# Design review: a minibinder against flavodoxin family protein BilS

Target, flavodoxin family protein BilS: MDYLVVYTSNTGNTQKVAMKIFETLPGKSKDIVSLEELHGEEADMYFVGFWNNRGTCKTEVIDFLSDLHGKRVALFGTCGLSGNKEYFKQVEKQVSVFLPDDNEYLGCFLCGGKMAPQILEKYRQMQAIHDTPQIRALISAYEDGMSHPNEQDFKDAEEFVKSVLRE

Starting binder: DKEEEEKEVEELLKVAKELLKVLEEKGIPIGDDILDAIYEVLKKISKSERAQVLAIKRFGEILEERGYPFPDYD

This is the structural model for those sequences.
Amino acid sequence: MDYLVVYTSNTGNTQKVAMKIFETLPGKSKDIVSLEELHGEEADMYFVGFWNNRGTCKTEVIDFLSDLHGKRVALFGTCGLSGNKEYFKQVEKQVSVFLPDDNEYLGCFLCGGKMAPQILEKYRQMQAIHDTPQIRALISAYEDGMSHPNEQDFKDAEEFVKSVLRE
Amino acid sequence: DKEEEEKEVEELLKVAKELLKVLEEKGIPIGDDILDAIYEVLKKISKSERAQVLAIKRFGEILEERGYPFPDYD
């Protein structure tokens, strides 16, 4: 099989990015599967999707990446601080460190993702106790992320796939 | 290798916990930016990128258990 898109998603927004990548990939020798439903499917090129979790990704994604050998691998994901290129480079590094060196690393696409409303409620409770620039920044980041992933993010994901395939 | 990495992760996690204790004593609010600040410290005291990220991940789990807000960006 030429391409396999493997992803994790809880609320479905990372899944939407994964589906856009899958649809952009050419030909019929391709599949898309959640990591939880993966049952021995293999390909020459992988697109591995994650959402940012506690500074990196879920343990299951770390384990999957760690077991990849001799493949061509691209990453994609959703994280906070949409539009912050330096932060996106940090997130990419924090995930790609788990990919063994015998693979060909093709790069990473990141876009903004949504936070659960309960997080905003917690931030506002913290603000009521002690209103700081730090808590105001966290609330602002929540509000900015509410509009992501958006149509421009999906166009950027498509362009990422085309760029990876030209290599 | 695996045992050495685990030992380094535990040492880095101890540093992160000590820094958290200092921040709590000063009454500084703890949010998800604390992971980024701690990560910058760990990068200065360790050359193992894997150990740095593993320590930060475990530290984030501890913060969540203590009730600090920790976003999932899905």

All structures and binding outcomes here are computed predictions, not measurements.

## The C-terminal loop and helices 2 and 3

The first candidate makes substitutions E61Q, F70Y and Y73H in the starting design, the initial reference, and the result is a large predicted loss. In the reference, binder Phe70 rests against target Arg54, which binder Glu61 only grazes, while binder Tyr73 contacts target Cys79, Gly80 and Met115. The candidate cannot be placed reliably on the target, so no new contacts are available to explain the loss.

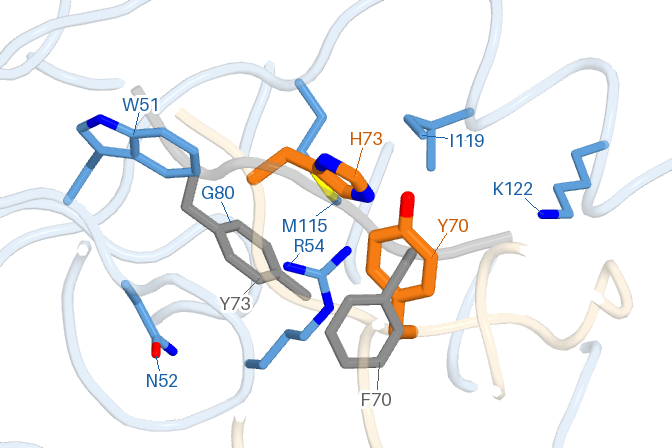
Y73H and F70Y, with old side chains in gray, new ones in orange, and target residues including Arg54, Gly80 and Met115 in blue. Dashes in these pictures mark polar contacts in a single prediction; the description keeps to bonds found in a majority of the models.

With Y39E and E49P, the binder is predicted to bind far more weakly. On helix 2, Tyr39 lies against target Gln90 and Gln94, whereas glutamate finds no lasting partner. On helix 3, proline gives up Glu49's salt bridge to target Lys93 and only brushes target Val97. Either change could be responsible.

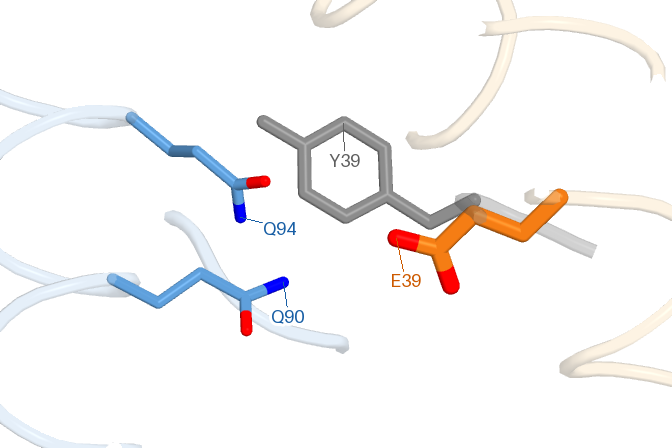
Y39E beside target Gln90 and Gln94.

Y39F and E49R, at the same positions, give a large predicted loss. Phenylalanine keeps the ring but drops the hydroxyl, and arginine puts a positive charge where binder Glu49 pairs with target Lys93. Repulsion is plausible, but there is no dependable model of this complex to show it.

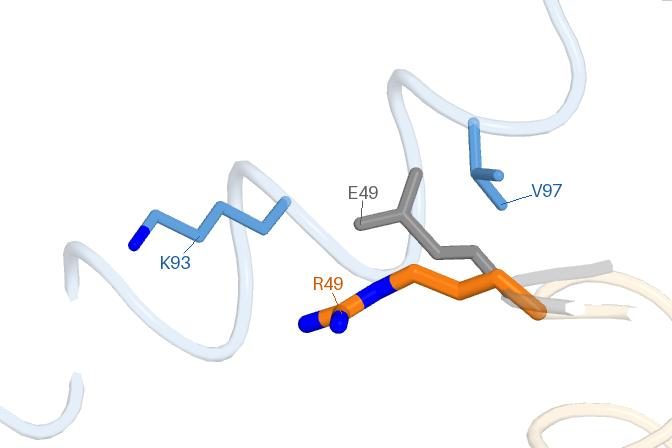
E49R with target Lys93 and Val97.

Combining E40Q and P69I brings a predicted loss. Binder Pro69, in the C-terminal loop, nestles against target Lys122, Tyr123 and Met126; isoleucine retains only Lys122, suggesting a poorer fit to this target helix. Binder position 40 loses a marginal contact with target Gln90, and the neighboring Tyr39 also loses its packing.

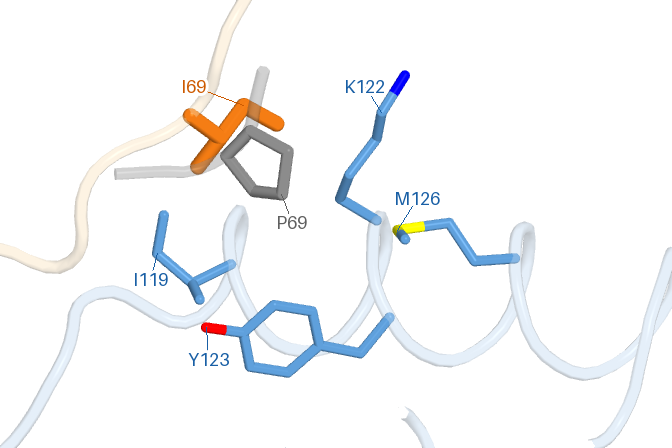
P69I near target Lys122, Tyr123 and Met126.

The candidate carrying Q52I and Y73A is predicted to bind far more tightly and becomes the reference. Binder position 52 has no persistent target contact before or after. Ala73 keeps the backbone hydrogen bond to target Thr78, adds another to Asn52, and fits against Cys79, Gly113, Lys114 and Met115. A small side chain may let the loop settle more closely, although the substitutions are not tested separately. Elsewhere, binder Glu61 gains a salt bridge to target Arg54, while binder Glu49 loses its bridge to target Lys93.

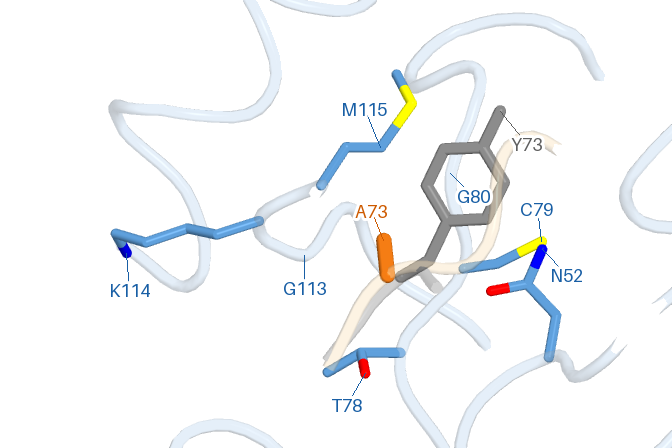
Y73A among target Asn52, Thr78, Cys79, Gly113 and Met115.

## Helix 3 and the target surface around Val97

K26N, D33E and R50Q together produce a predicted loss. Of these binder positions, only 50 steadily engages the target: arginine hydrogen-bonds to Ser66, whereas the shorter glutamine bonds to the Val97 backbone, and both touch Phe98. The exchange may be unfavorable, but the other substitutions could contribute indirectly.

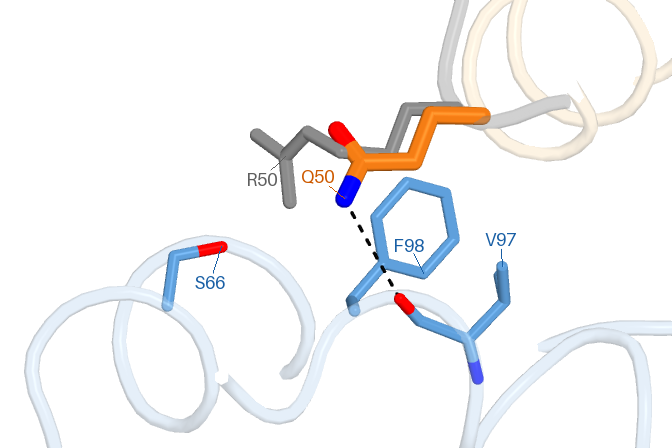
R50Q with target Ser66, Val97 and Phe98.

Next come E8D and E49P, and the binder is predicted to bind more weakly. Its position 8 is off the interface, and position 49 touches target Val97 either way, so these contacts do not explain the result. Proline's constrained backbone may alter how helix 3 sits.

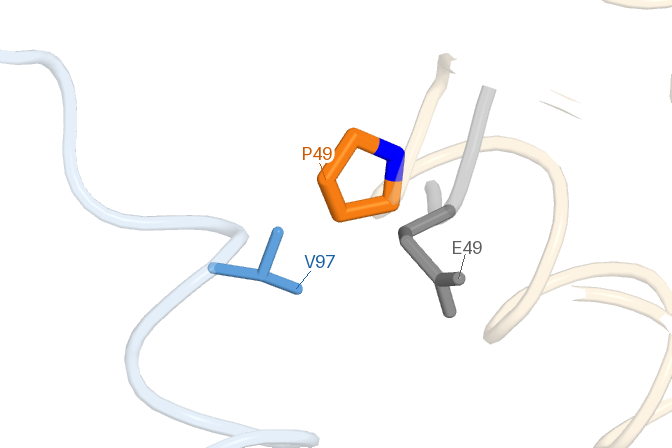
E49P beside target Val97.

## The target loops around Arg54 and Gly80

A large predicted loss follows K57A with P71I. Binder Lys57 reaches along target Thr56, Lys58 and Ile62 and hydrogen-bonds to Asn53 and the Cys57 backbone; alanine hardly reaches this surface. Binder Pro71 makes backbone hydrogen bonds to target Asn52 and Gly80, which isoleucine gives up for contact with Met115 and Leu138. Both changes plausibly loosen the fit.

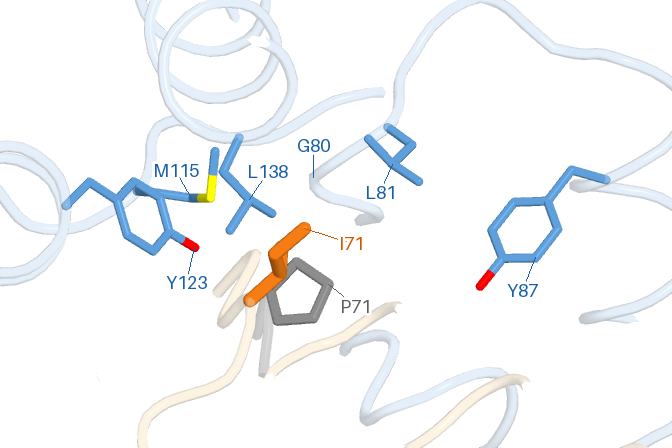
P71I with target Gly80, Leu81, Met115 and Leu138.

Pairing E40Q with A73Y, which restores the original tyrosine, gives a predicted loss. Binder Gln40 merely skims target Gln90. Binder Tyr73 keeps the backbone bond to target Thr78 but lacks alanine's bond to Asn52. This supports a preference for a small residue at 73, though E40Q also appears in an earlier predicted loss and may share the responsibility.

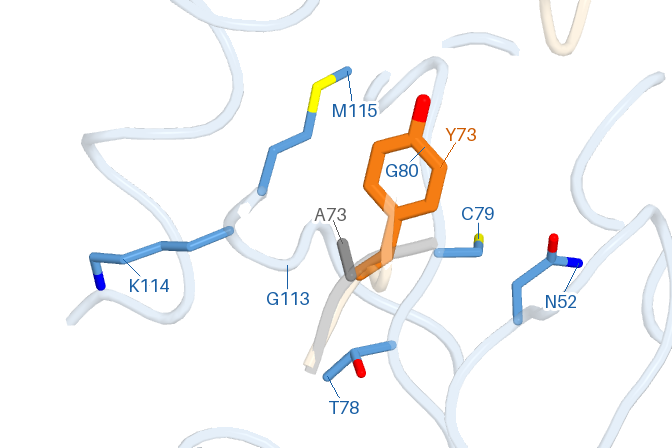
A73Y among target Asn52, Thr78, Gly80 and Met115.

The V53Y and P71T candidate is predicted to bind far more weakly. Its placement is too uncertain to assign contacts. In the reference, binder Val53 sits among target Thr56, Gln94 and Phe98, where tyrosine may be too bulky. Threonine at 71 removes the ring that may shape the binder loop against target Leu81 and Tyr87.

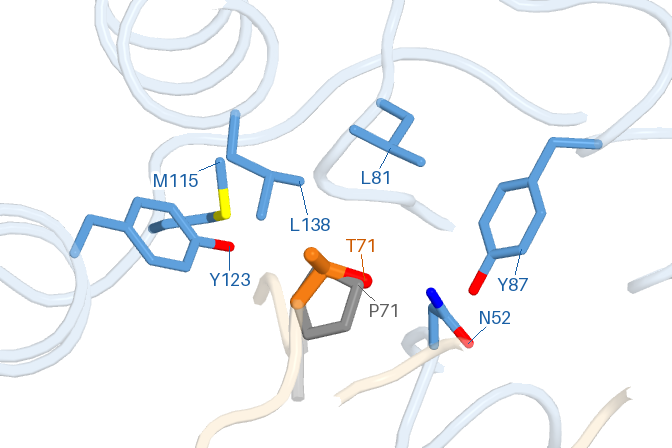
P71T near target Asn52, Leu81 and Tyr87.

For E49R with P69E, the predicted loss is large. Binder Arg49 makes only glancing contact with target Lys93 and Val97. Glutamate at binder position 69 keeps target Lys122 but loses Tyr123 and Met126, as isoleucine does. That repeated pattern suggests that proline's compact ring suits this patch.

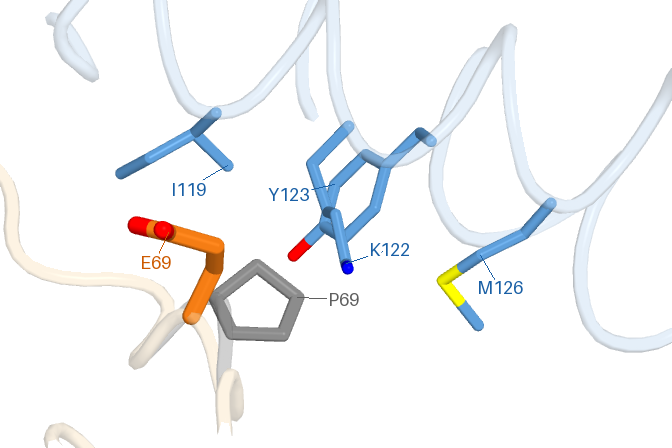
P69E near target Lys122, Tyr123 and Met126.

## The loop after helix 1 and the helical body

Introducing E8D, I30Q and I56M yields a predicted gain, and all three pass into the new reference. Binder Ile30 has no lasting target contact, but glutamine hydrogen-bonds to target Tyr123 and leans on Leu138. Binder Met56 only grazes target Gln94, and binder Asp8 stays off the interface. The amide's new bond is an appealing explanation, though it is not isolated: binder Pro29, Asp32 and Leu35 also gain packing, against target Leu138, Tyr87 and Arg54 respectively.

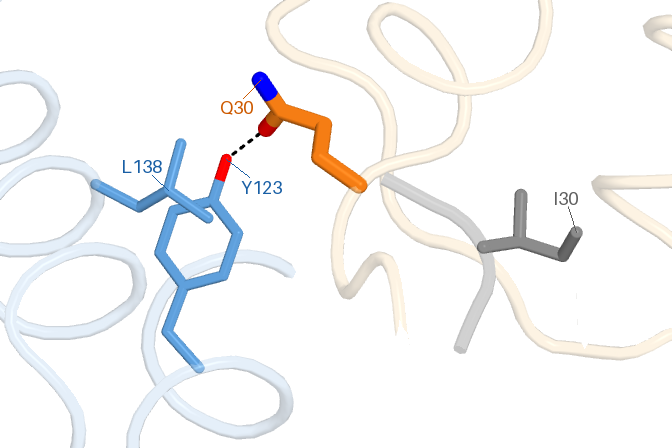
I30Q with target Tyr123 and Leu138, the old binder overlaid on the new pose.

V53E and E61Y lead to a large predicted loss. Binder Glu53 still meets target Gln94, Val97 and Phe98 but loses Thr56, and holding a carboxylate against nonpolar side chains probably costs favorable interactions with water. Binder position 61 only exchanges faint contact with target Arg54 for equally faint contact with Asn53 and Thr59.

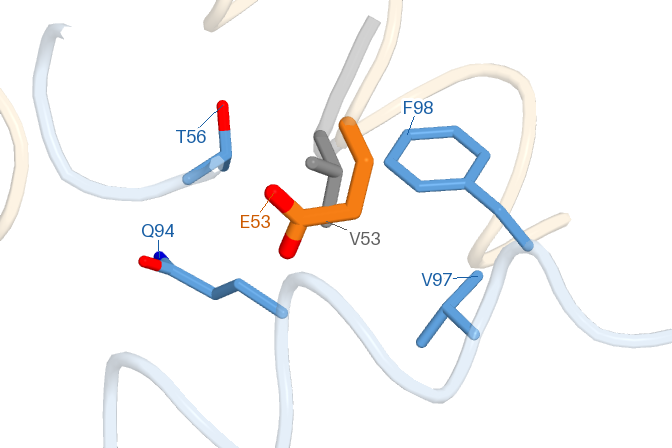
V53E among target Thr56, Gln94, Val97 and Phe98.

Predicted binding is essentially unchanged by V15I and L19R, and neither is carried forward. Both lie on binder helix 1, where neither the old nor the new side chains engage the target, consistent with the neutral result.

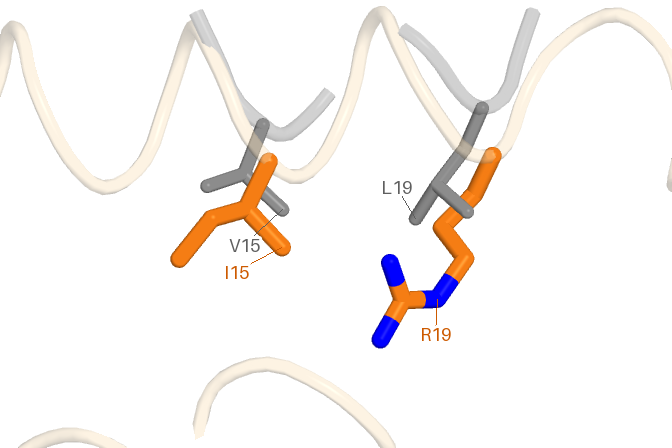
V15I and L19R, with no target residue close enough to draw.

A candidate with V15I, K57I and G60A is predicted to bind more weakly. Binder position 15 remains off the interface, and Ala60 makes fuller contact with target Arg54 than glycine does. Binder Ile57 touches target Thr56 and Phe98 but loses Thr59, Ile62 and the hydrogen bond to the Cys57 backbone. Nonpolar contact seems a poor replacement for lysine's reach and polar tip.

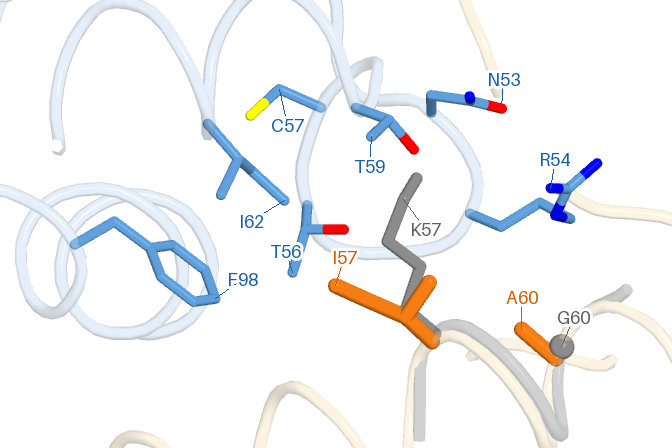
K57I and G60A with target Arg54, Thr56, Cys57 and Phe98.

## The binder tail and the target loops at Asn10 and Asn53

Changing the tail with F70L, P71D and D74E causes a large predicted loss. Binder Leu70 preserves contact with target Arg54. Binder Asp71 trades proline's contacts with target Gly80 and Leu81 for hydrogen bonds to Asn52 and Tyr87. Binder Glu74 bonds more widely than aspartate across the target's Ser9 to Thr14 segment, yet binder Gln30 loses its bond to target Tyr123. The richer local network may come at the expense of the overall fit.

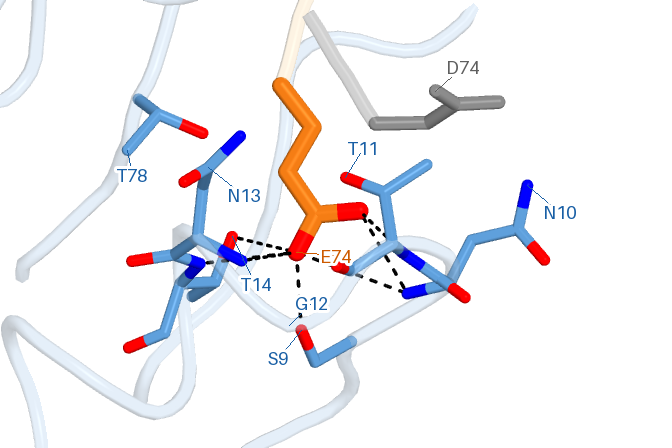
D74E beside target Ser9 through Thr14 and Thr78.

With K57I, R66K and D72G, the binder is predicted to bind far more weakly. Its position 66 has no stable target partner in either form, and Ile57 retains only target Thr56. Binder Asp72 rests on target Trp51 and hydrogen-bonds to Asn53 and the Arg54 backbone; glycine loses those bonds and may make the tail more mobile. The loss exceeds that of the other K57I candidate, which hints at a role for Asp72 without isolating it.

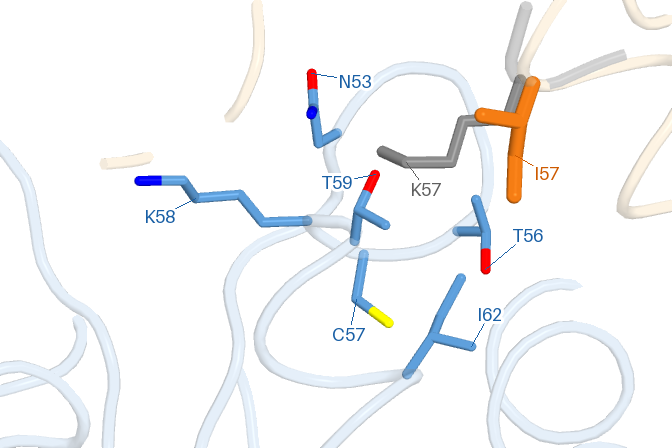
K57I near target Thr56, Cys57, Thr59 and Ile62.

## The whole interface

The best design overall carries E8D, I30Q, Q52I, I56M and Y73A, and is predicted to bind far more tightly than the start, with a confidently modelled interface.

Final binder: DKEEEEKDVEELLKVAKELLKVLEEKGIPQGDDILDAIYEVLKKISKSERAIVLAMKRFGEILEERGYPFPDAD

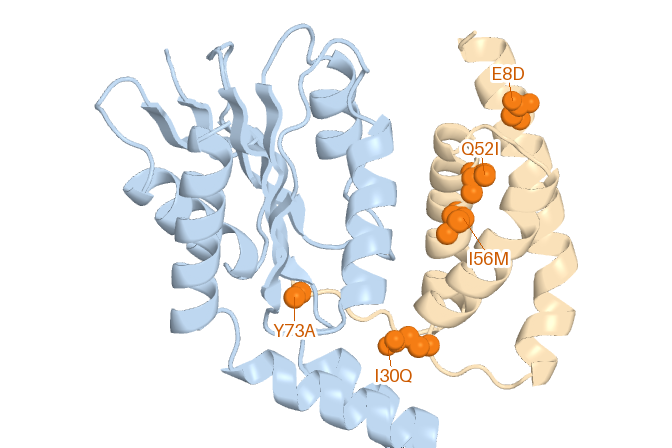
The final complex, with the target in pale blue, the binder in pale orange, and side chains that differ from the start as orange spheres.

Because substitutions come in groups, preferences at single positions are inferences. On binder helix 3, the predictions favor a compact nonpolar Val53 against target Val97 and Phe98, and a long hydrogen-bond donor, Lys57, reaching the target Cys57 backbone. Around them, binder Tyr39 meets target Gln90, Arg50 lies on target Phe98, and the acidic Glu49 and the never-varied Glu64 pair with target Lys93 and Arg54 respectively.

In the binder loops, the predictions favor a polar Gln30 facing target Tyr123, prolines at 69 and 71, aspartate at 72 for target Asn53, a small Ala73 beside target Thr78, and a terminal Asp74 at target Asn10 and Thr11. They disfavor candidates with bulk or negative charge at 53, a nonpolar residue at 57, proline or arginine at 49, an aromatic ring at 73, or a replacement for either tail proline.